# Nanobody substitutions against an Alkalicaulis satelles porin family protein

Target, a porin family protein from Alkalicaulis satelles: MKMLLSASAAMAVLSGGAYAQISQAYVGLGGSRVDADDVNLNAFNVRLGADLNEFFAIEGEGLIGVGDDTAGGVKVKLNYGVAGFVRARAPLGDGFSVHARAGFGWLEAEATAGGMTMSEDESGFGYGAGAEWMFAGPNGLRFDYTRYNMFDDINVWTVSYVRRF

Starting nanobody, numbered sequentially along the chain: QVQLVESGGGLVQAGGSLRLSCAASGFPIALYNTHWYRQAPGKEREWVAAIRFPGSKTHYADSVKGRFTISRDNAKNTVYLQMNSLKPEDTAVYYCNVQSWGRSRNGKNYWGQGTQVTVSA

This is the structural model for those sequences.
Amino acid sequence: MKMLLSASAAMAVLSGGAYAQISQAYVGLGGSRVDADDVNLNAFNVRLGADLNEFFAIEGEGLIGVGDDTAGGVKVKLNYGVAGFVRARAPLGDGFSVHARAGFGWLEAEATAGGMTMSEDESGFGYGAGAEWMFAGPNGLRFDYTRYNMFDDINVWTVSYVRRF
Amino acid sequence: QVQLVESGGGLVQAGGSLRLSCAASGFPIALYNTHWYRQAPGKEREWVAAIRFPGSKTHYADSVKGRFTISRDNAKNTVYLQMNSLKPEDTAVYYCNVQSWGRSRNGKNYWGQGTQVTVSA
């Protein structure tokens, strides 16, 4: 697997006791629903994270828009998004945890009307909360709600598979 | 070249109606948020109404709610302000304003020249 080879390369660089640090990394893969006013868009979600300690992590997240939506005779499409967060986690037992995160994101969207297409990008603060269930060792499911202060405020709902290392 | 041209102003008696037009050229108005503002003599410019991209939501100042209706005709590339039950205090120069739909980072803020509305008692 290409991702396993990448993790092996990271372990080789971090030799010695550094493999305890690698057990603090995680990836996520899933789908997101991006809601902004009358417009609802789907996106592919990719996440990389690293635990700083048992309570806090840093993570980066990418969105790749899938499909489009039409409102008021205007077609809207999400091109892509990227974001970075600090995540605070609280365990609830039995592999369940809840978390909150805050950070900053950048999104690009485009709109088409009357045969003309325009794109806009914006950045803004993002904050949200979620839950995670590690149901089989390093494997889990994660649910997130995130609000971004951009494009007249947007809400993003994400379901993802999580793999911890 | 981007232009906004307001029209439809004039003199009307109290209780009457006018329809203002904001015609855009050089860009599709449907891709922007459009606002109407007004400025009475000796007063600061005040916001009146807005129609937001992508055209499904409208907002009004309390002073005009229920009397004014903002709408958009994408085929004519024009935004309208239907003004009913006009009062002398509605007397002002009315301005059309168009803003980019990305909220915090744009230089796209276009104004028209304005159209005079005078409401006589």

All structures and binding effects described here were computed, and none was measured.

## Proline 28 to threonine and tyrosine 32 to threonine

With threonine at both CDR1 positions, the mutant was predicted to bind about as tightly as the starting design, which remained the reference. Pro28 had packed against the target's Met116, and Tyr32 against its Met118. Thr28 only grazed Ala113 and Met116, and Thr32 made no steady contact. A new backbone hydrogen bond between binder Arg103 and target Asp121 may have offset the lost packing.

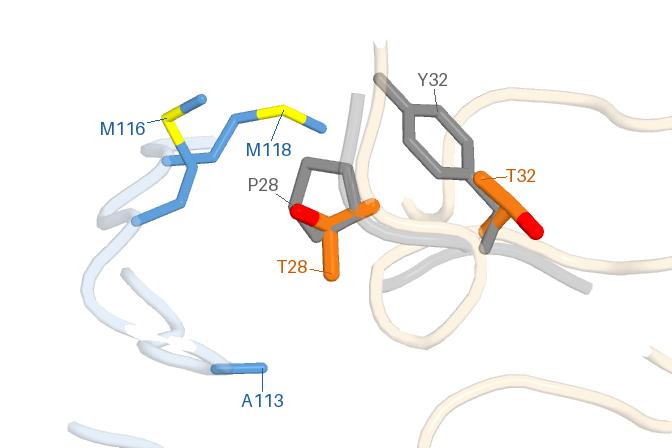
Threonines replacing Pro28 and Tyr32 near target Ala113, Met116 and Met118, with old side chains gray, new ones orange and target residues blue. These views use one predicted model apiece and draw its polar contacts as dashes; the discussion ignores those that don't recur across predictions.

## Leucine 31 to tyrosine and serine 104 to lysine

The Tyr31/Lys104 mutant was predicted to bind more weakly and could not be placed reliably on the target. Leu31 in CDR1 had rested on the target's nonpolar Ala111, Ala113 and Met118, while Ser104 in CDR3 had brushed its Glu122. A rigid phenol may have fitted that patch poorly, but the lysine could also have been responsible.

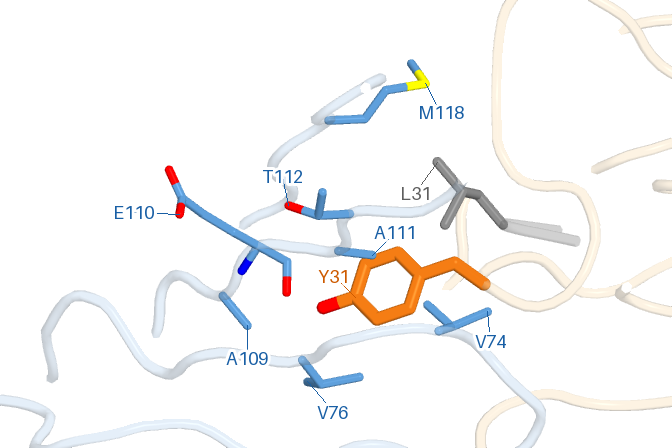
Leucine 31 to tyrosine, with target residues including Val74, Val76, Ala111 and Met118.

## Phenylalanine 53 to tyrosine and glycine 102 to valine

Weaker binding was predicted for the Tyr53/Val102 mutant, whose position on the target was uncertain. Phe53 in CDR2 had packed against target Val74 and Ala111, whose side chains offer a hydroxyl no partner. Gly102 in CDR3 had lain close to target Glu120, Glu122 and Phe151, where a branched side chain might have crowded the loop. The two effects could not be separated.

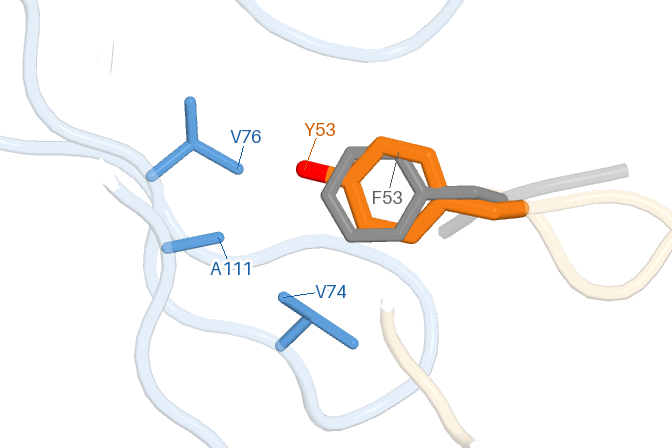
Phenylalanine 53 to tyrosine beside target Val74, Val76 and Ala111.

## Tyrosine 32 to isoleucine

Isoleucine alone at position 32 was predicted to weaken binding, and no dependable binding mode emerged. The tyrosine ring had lain against the target's Met118. Isoleucine is hydrophobic too, so greasiness was evidently not enough. Yet threonine had been tolerated here alongside Thr28, so loss of the ring did not fully explain the result.

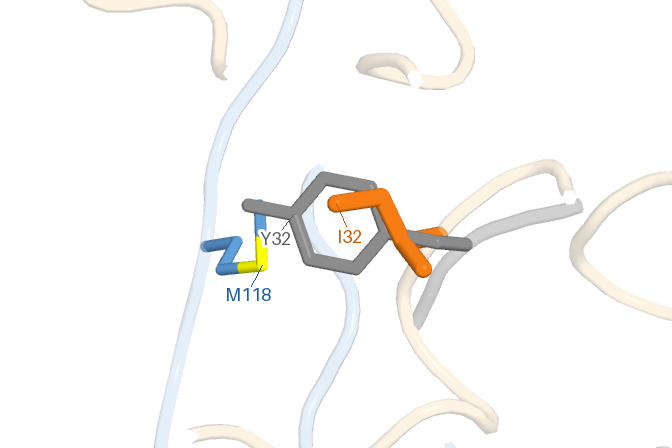
Tyrosine 32 to isoleucine near target Met118.

## Tyrosine 32 to tryptophan

The Trp32 mutant was predicted to bind about as well as the reference and was not carried forward. Like tyrosine, it packed against the target's Met118. Aromatic faces generally pair well with methionine, but the larger ring found no additional partner.

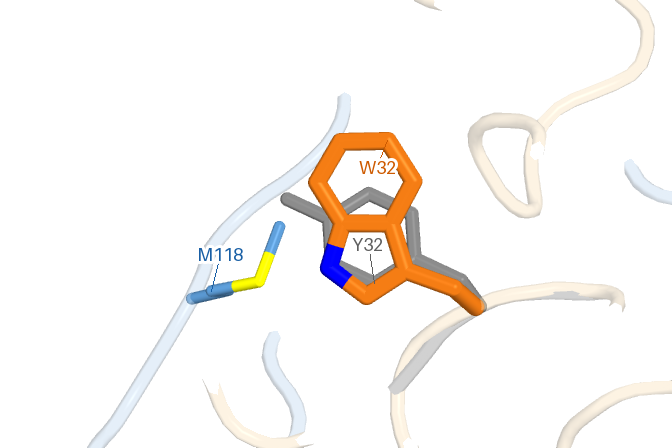
Tyrosine 32 to tryptophan beside target Met118.

## Tyrosine 32 to arginine

With Arg32, the nanobody was predicted to bind more weakly, and its placement became unreliable. The substitution put a charge where a ring had covered the target's Met118. Although the target had acidic residues elsewhere at the site, this nonpolar neighbor probably offered arginine little. Tyr32 stayed.

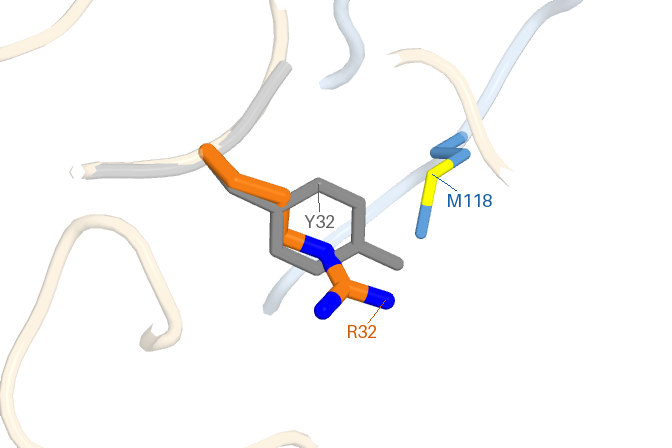
Tyrosine 32 to arginine near target Met118, with the mutant laid onto the earlier design's pose.

## Alanine 30 to methionine and lysine 57 to tyrosine

Predicted binding was weaker for the Met30/Tyr57 mutant, which had no convincing docked arrangement. Ala30 in CDR1 had only skimmed target Val74 and Ala113. Lys57 in CDR2 had packed against Asp37, in a target loop, and formed a salt bridge with it. Losing that charge pair was a plausible cause, though crowding by methionine was not excluded.

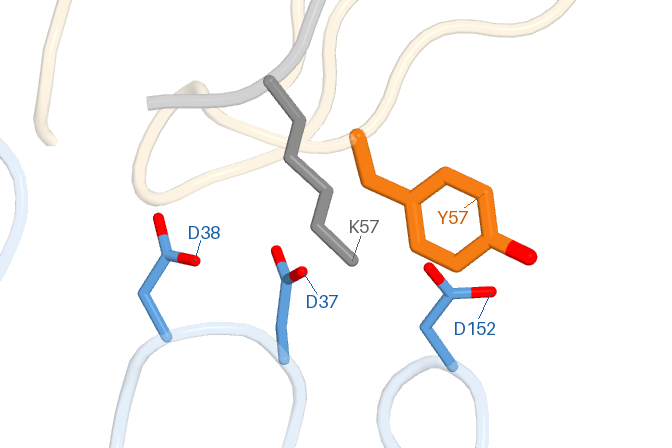
Lysine 57 to tyrosine, with target Asp37, Asp38 and Asp152.

## Asparagine 33 to tyrosine

The Tyr33 mutant was predicted to bind more tightly and became the reference. Neither asparagine nor tyrosine at this CDR1 position made steady contact with the target in this comparison. The gains appeared in CDR3, where Arg103 formed backbone hydrogen bonds with target Glu120 and Asp121 and a salt bridge with Asp121. The ring may have helped position CDR3 against this acidic strand, but the contacts did not show how.

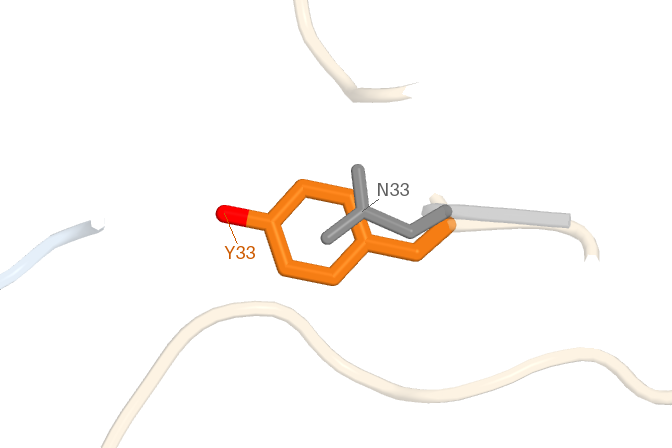
Asparagine 33 to tyrosine, with no target residue close enough to be drawn.

## Leucine 31 to tyrosine and glycine 55 to lysine

Combining Tyr31 with Lys55 gave a mutant predicted to bind far more weakly than the new reference, with no trustworthy placement. Leu31 had been nestled among target Val74, Ala111, Thr112, Ala113 and Met118. Gly55 in CDR2 had lightly touched target Asp38, Ala71 and Gly72, where there may have been little room for lysine. Tyr31 had now appeared in two weaker mutants, though never alone.

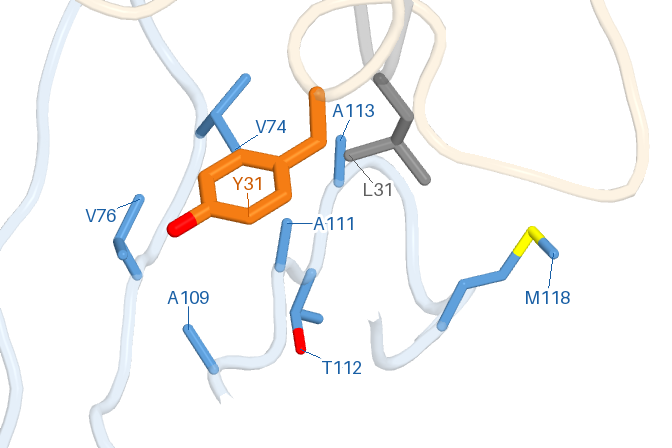
Leucine 31 to tyrosine among target residues including Val74, Ala111, Thr112, Ala113 and Met118.

## Serine 56 to glycine and serine 100 to threonine

Tighter binding was predicted for the Gly56/Thr100 mutant, which became the reference. In CDR2, Ser56 had made a backbone hydrogen bond to target Asp38, which Gly56 merely brushed. In CDR3, Ser100 had hydrogen bonded to target Glu120, whereas Thr100, with its extra methyl group, packed against Met118.

Binder Leu31 also lost its packing on target Val74, and Arg103 and Ser104 lost backbone hydrogen bonds to target Glu120. The new nonpolar contact may have outweighed these losses, although this comparison could not divide the credit between the substitutions.

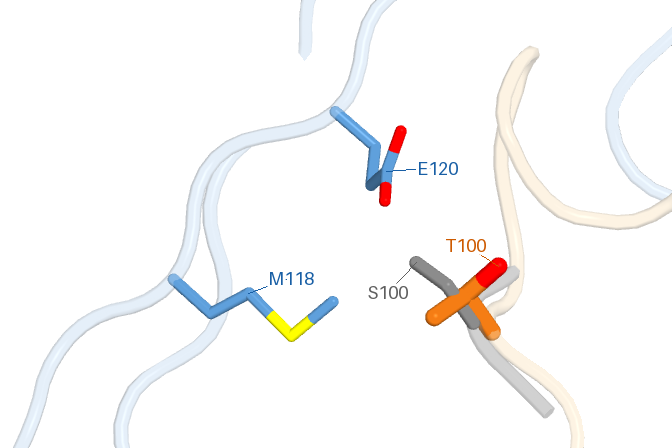
Serine 100 to threonine beside target Met118 and Glu120.

## Glycine 102 to arginine and arginine 103 to asparagine

The Arg102/Asn103 mutant was predicted to bind much more weakly, and its orientation on the target was unresolved. Arg103 had held the target's Asp121 through packing, a salt bridge and a backbone hydrogen bond. Gly102 had skirted target Glu120, Asp121, Glu122 and Phe151. Moving the arginine by one position preserved net charge, so charge placement, the room left by glycine, or both probably mattered.

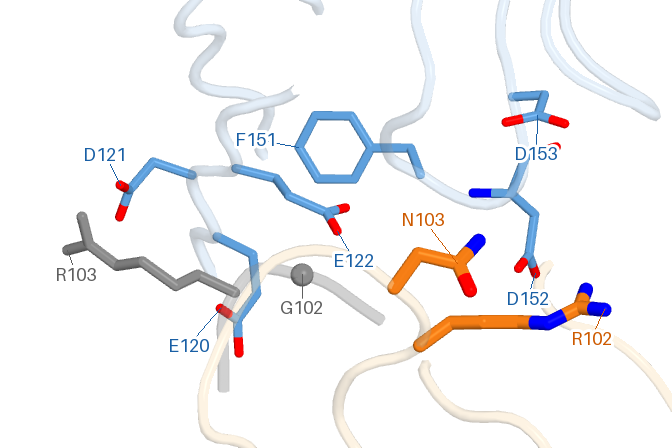
Glycine 102 to arginine and arginine 103 to asparagine, laid onto the earlier design's pose near target Glu120 to Glu122 and Phe151 to Asp153.

## Proline 28 to alanine and glycine 107 to arginine

With Ala28 and Arg107, the nanobody was predicted to bind more tightly, and both were carried into the reference. Ala28 kept proline's packing against the target's Met116. Gly107 in CDR3 had made no steady contact, whereas the long, cationic Arg107 reached Asp152 in a target loop, and binder Arg105 lost its salt bridge to that residue.

Binder Ser104 exchanged its hydrogen bond to target Glu120 for backbone and side-chain bonds to Glu122, and Leu31 gained packing on target Met116. The benefit may have come from this wider adjustment, and neither substitution was tested alone.

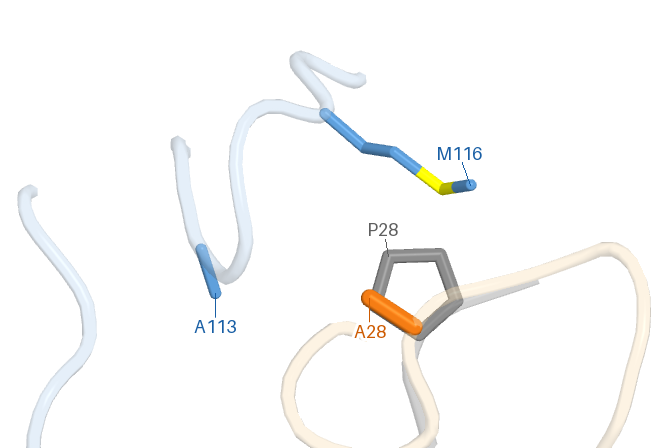
Proline 28 to alanine near target Ala113 and Met116.

## Threonine 100 to serine

Restoring Ser100 was predicted to weaken binding, so threonine stayed. Thr100 had packed against the target's Met118, while serine only grazed Met118 and Glu120. Binder Arg103 shifted its packing and salt bridge from target Asp121 to Glu122, and Ser104 lost its backbone hydrogen bond to Glu122. This mutant isolated threonine's contribution, suggesting that its methyl group both covered the methionine and steadied CDR3.

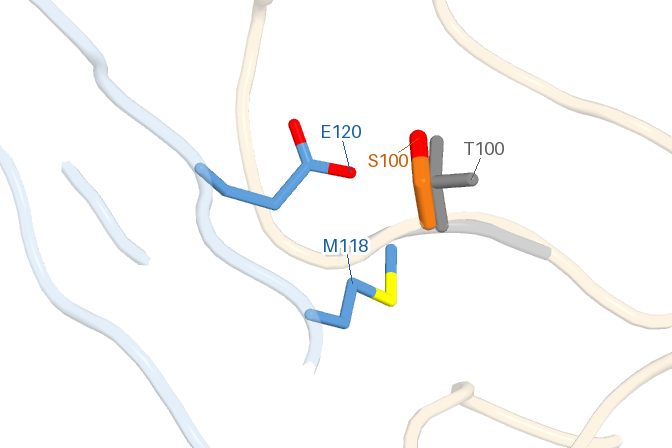
Threonine 100 to serine beside target Met118 and Glu120.

## Tyrosine 33 to tryptophan and lysine 57 to phenylalanine

Far weaker binding was predicted for the Trp33/Phe57 mutant. In the current reference, Tyr33 hydrogen bonded to target Asp152, and Lys57 formed salt bridges with target Asp37 and Asp38. Trp33 only packed against Asp152, and Phe57 only against Asp38. The binder also lost the Arg107 salt bridge to Asp152 and a Ser104 hydrogen bond to target Glu122. Setting rings against carboxylates in place of polar partners probably explained the decline, though each substitution's share was unknown.

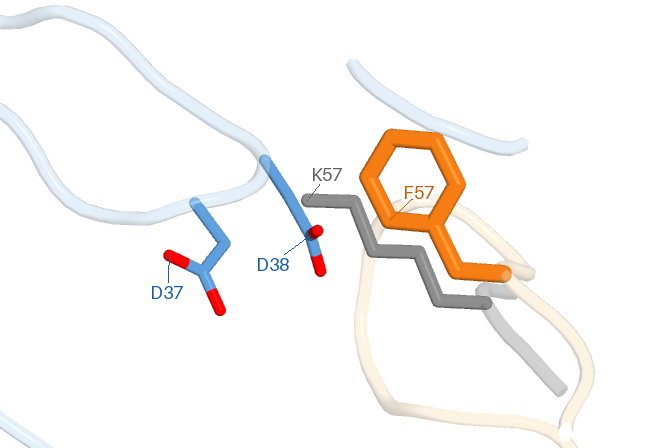
Lysine 57 to phenylalanine beside target Asp37 and Asp38.

## Phenylalanine 27 to methionine

The Met27 mutant was predicted to bind more weakly. Both side chains made only glancing contact with the target's Met116, so the local contacts did not explain the difference. In CDR3, Arg103 lost its packing on target Asp121, and Ser104 its backbone hydrogen bond to target Glu122. Phe27 may have supported the shape of CDR1, and indirectly that of CDR3.

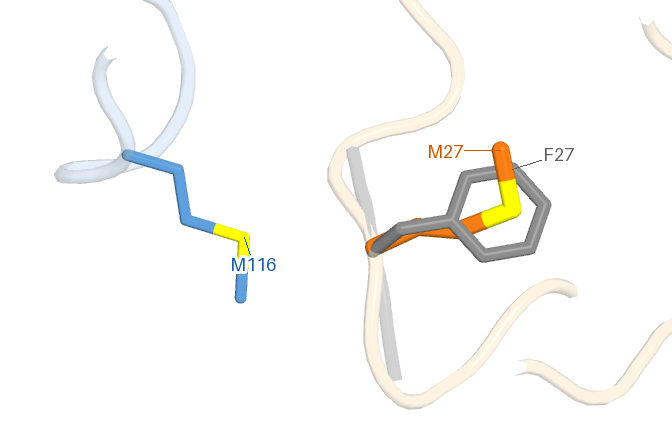
Phenylalanine 27 to methionine near target Met116.

## Glycine 26 to tyrosine and glycine 55 to proline

Introducing Tyr26 and Pro55 was predicted to weaken binding greatly. Tyr26 in CDR1, like glycine, scarcely reached the target's Met116. Gly55 had made a backbone hydrogen bond to target Asp38, but proline, which lacks an amide hydrogen, only packed there. Binder Lys57 lost its packing and salt bridge with Asp38, and Arg103 its packing on target Asp121. A distorted CDR2 was a likely cause, although replacing Gly26 could also have strained CDR1.

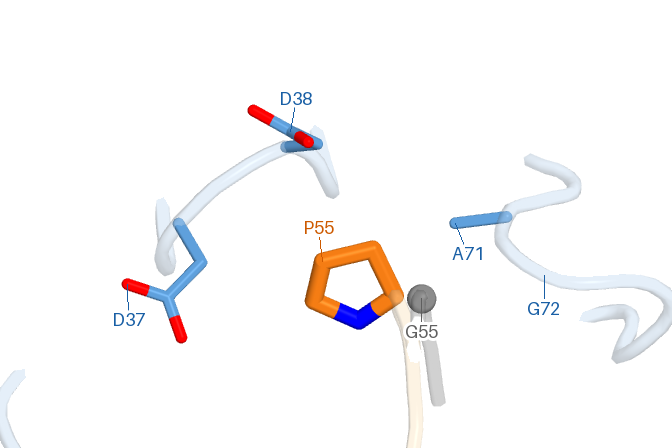
Glycine 55 to proline, with target Asp37, Asp38, Ala71 and Gly72.

## Leucine 31 to phenylalanine and proline 54 to alanine

The Phe31/Ala54 mutant was predicted to bind far more weakly and could not be docked with confidence. Leu31 had packed against target Ala111, Thr112, Ala113, Met116 and Met118, and Pro54 in CDR2 against target Val74 and Val76. Phenylalanine may have been too bulky for the first patch, and alanine too small or flexible for the second. The reference was unchanged.

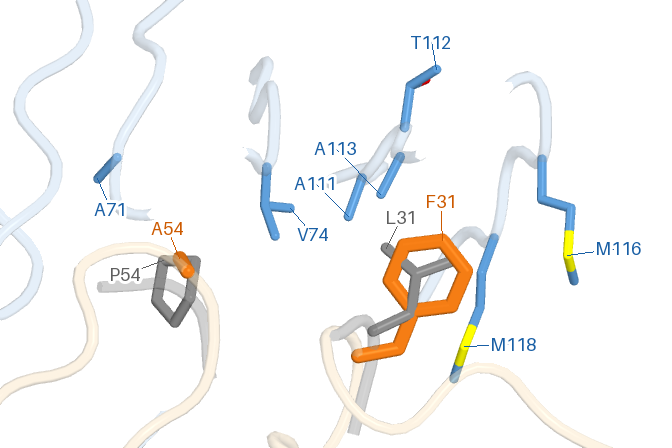
Leucine 31 to phenylalanine and proline 54 to alanine, with target residues including Val74, Ala111, Ala113, Met116 and Met118.

## The resulting design

The best design carried Ala28, Tyr33, Gly56, Thr100 and Arg107. It was predicted to bind far more tightly than the starting nanobody, with a confidently modelled interface.

Final sequence: QVQLVESGGGLVQAGGSLRLSCAASGFAIALYYTHWYRQAPGKEREWVAAIRFPGGKTHYADSVKGRFTISRDNAKNTVYLQMNSLKPEDTAVYYCNVQTWGRSRNRKNYWGQGTQVTVSA

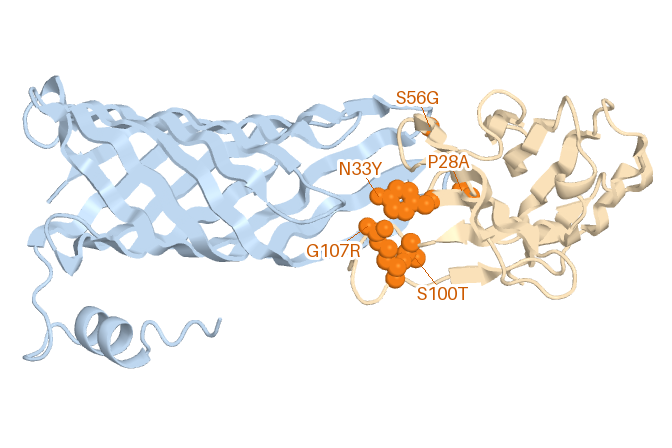
The whole final complex, with the target pale blue, the binder pale orange and side chains that differ from the start as orange spheres.

## What the predictions favored against this target

On the target's strands, the predictions favored close nonpolar packing. Binder Leu31 covered the stretch from Ala111 to Ala113 along with Met116 and Met118, and Ala28 met Met116. Tyr32 and Thr100 packed on Met118, with threonine preferred to serine. Phe53 lay on target Ala111, and Pro54 on Val74 and Val76. Trp101, never varied, spanned target Ala109, Glu110, Met118, Glu120 and Phe151.

At the acidic residues, the favored design used well-placed cations and hydrogen bond donors. Lys57 paired with target Asp37 and Asp38, Arg52 with Asp37 and Asp152, Arg103 with Asp121, and Arg107 with Asp152. Tyr33 hydrogen bonded to target Asp152, and Ser104 to Glu122. Framework Arg72 and Asn74 of the binder added hydrogen bonds to the backbone of target Gly72.

Single substitutions argued against isoleucine or arginine at binder position 32, serine at 100 and methionine at 27, while tryptophan at 32 brought no predicted gain. The predictions also disfavored aromatic rings at 31 or 57 and any tested replacement of Gly55 or Gly102, although that evidence came only from double mutants.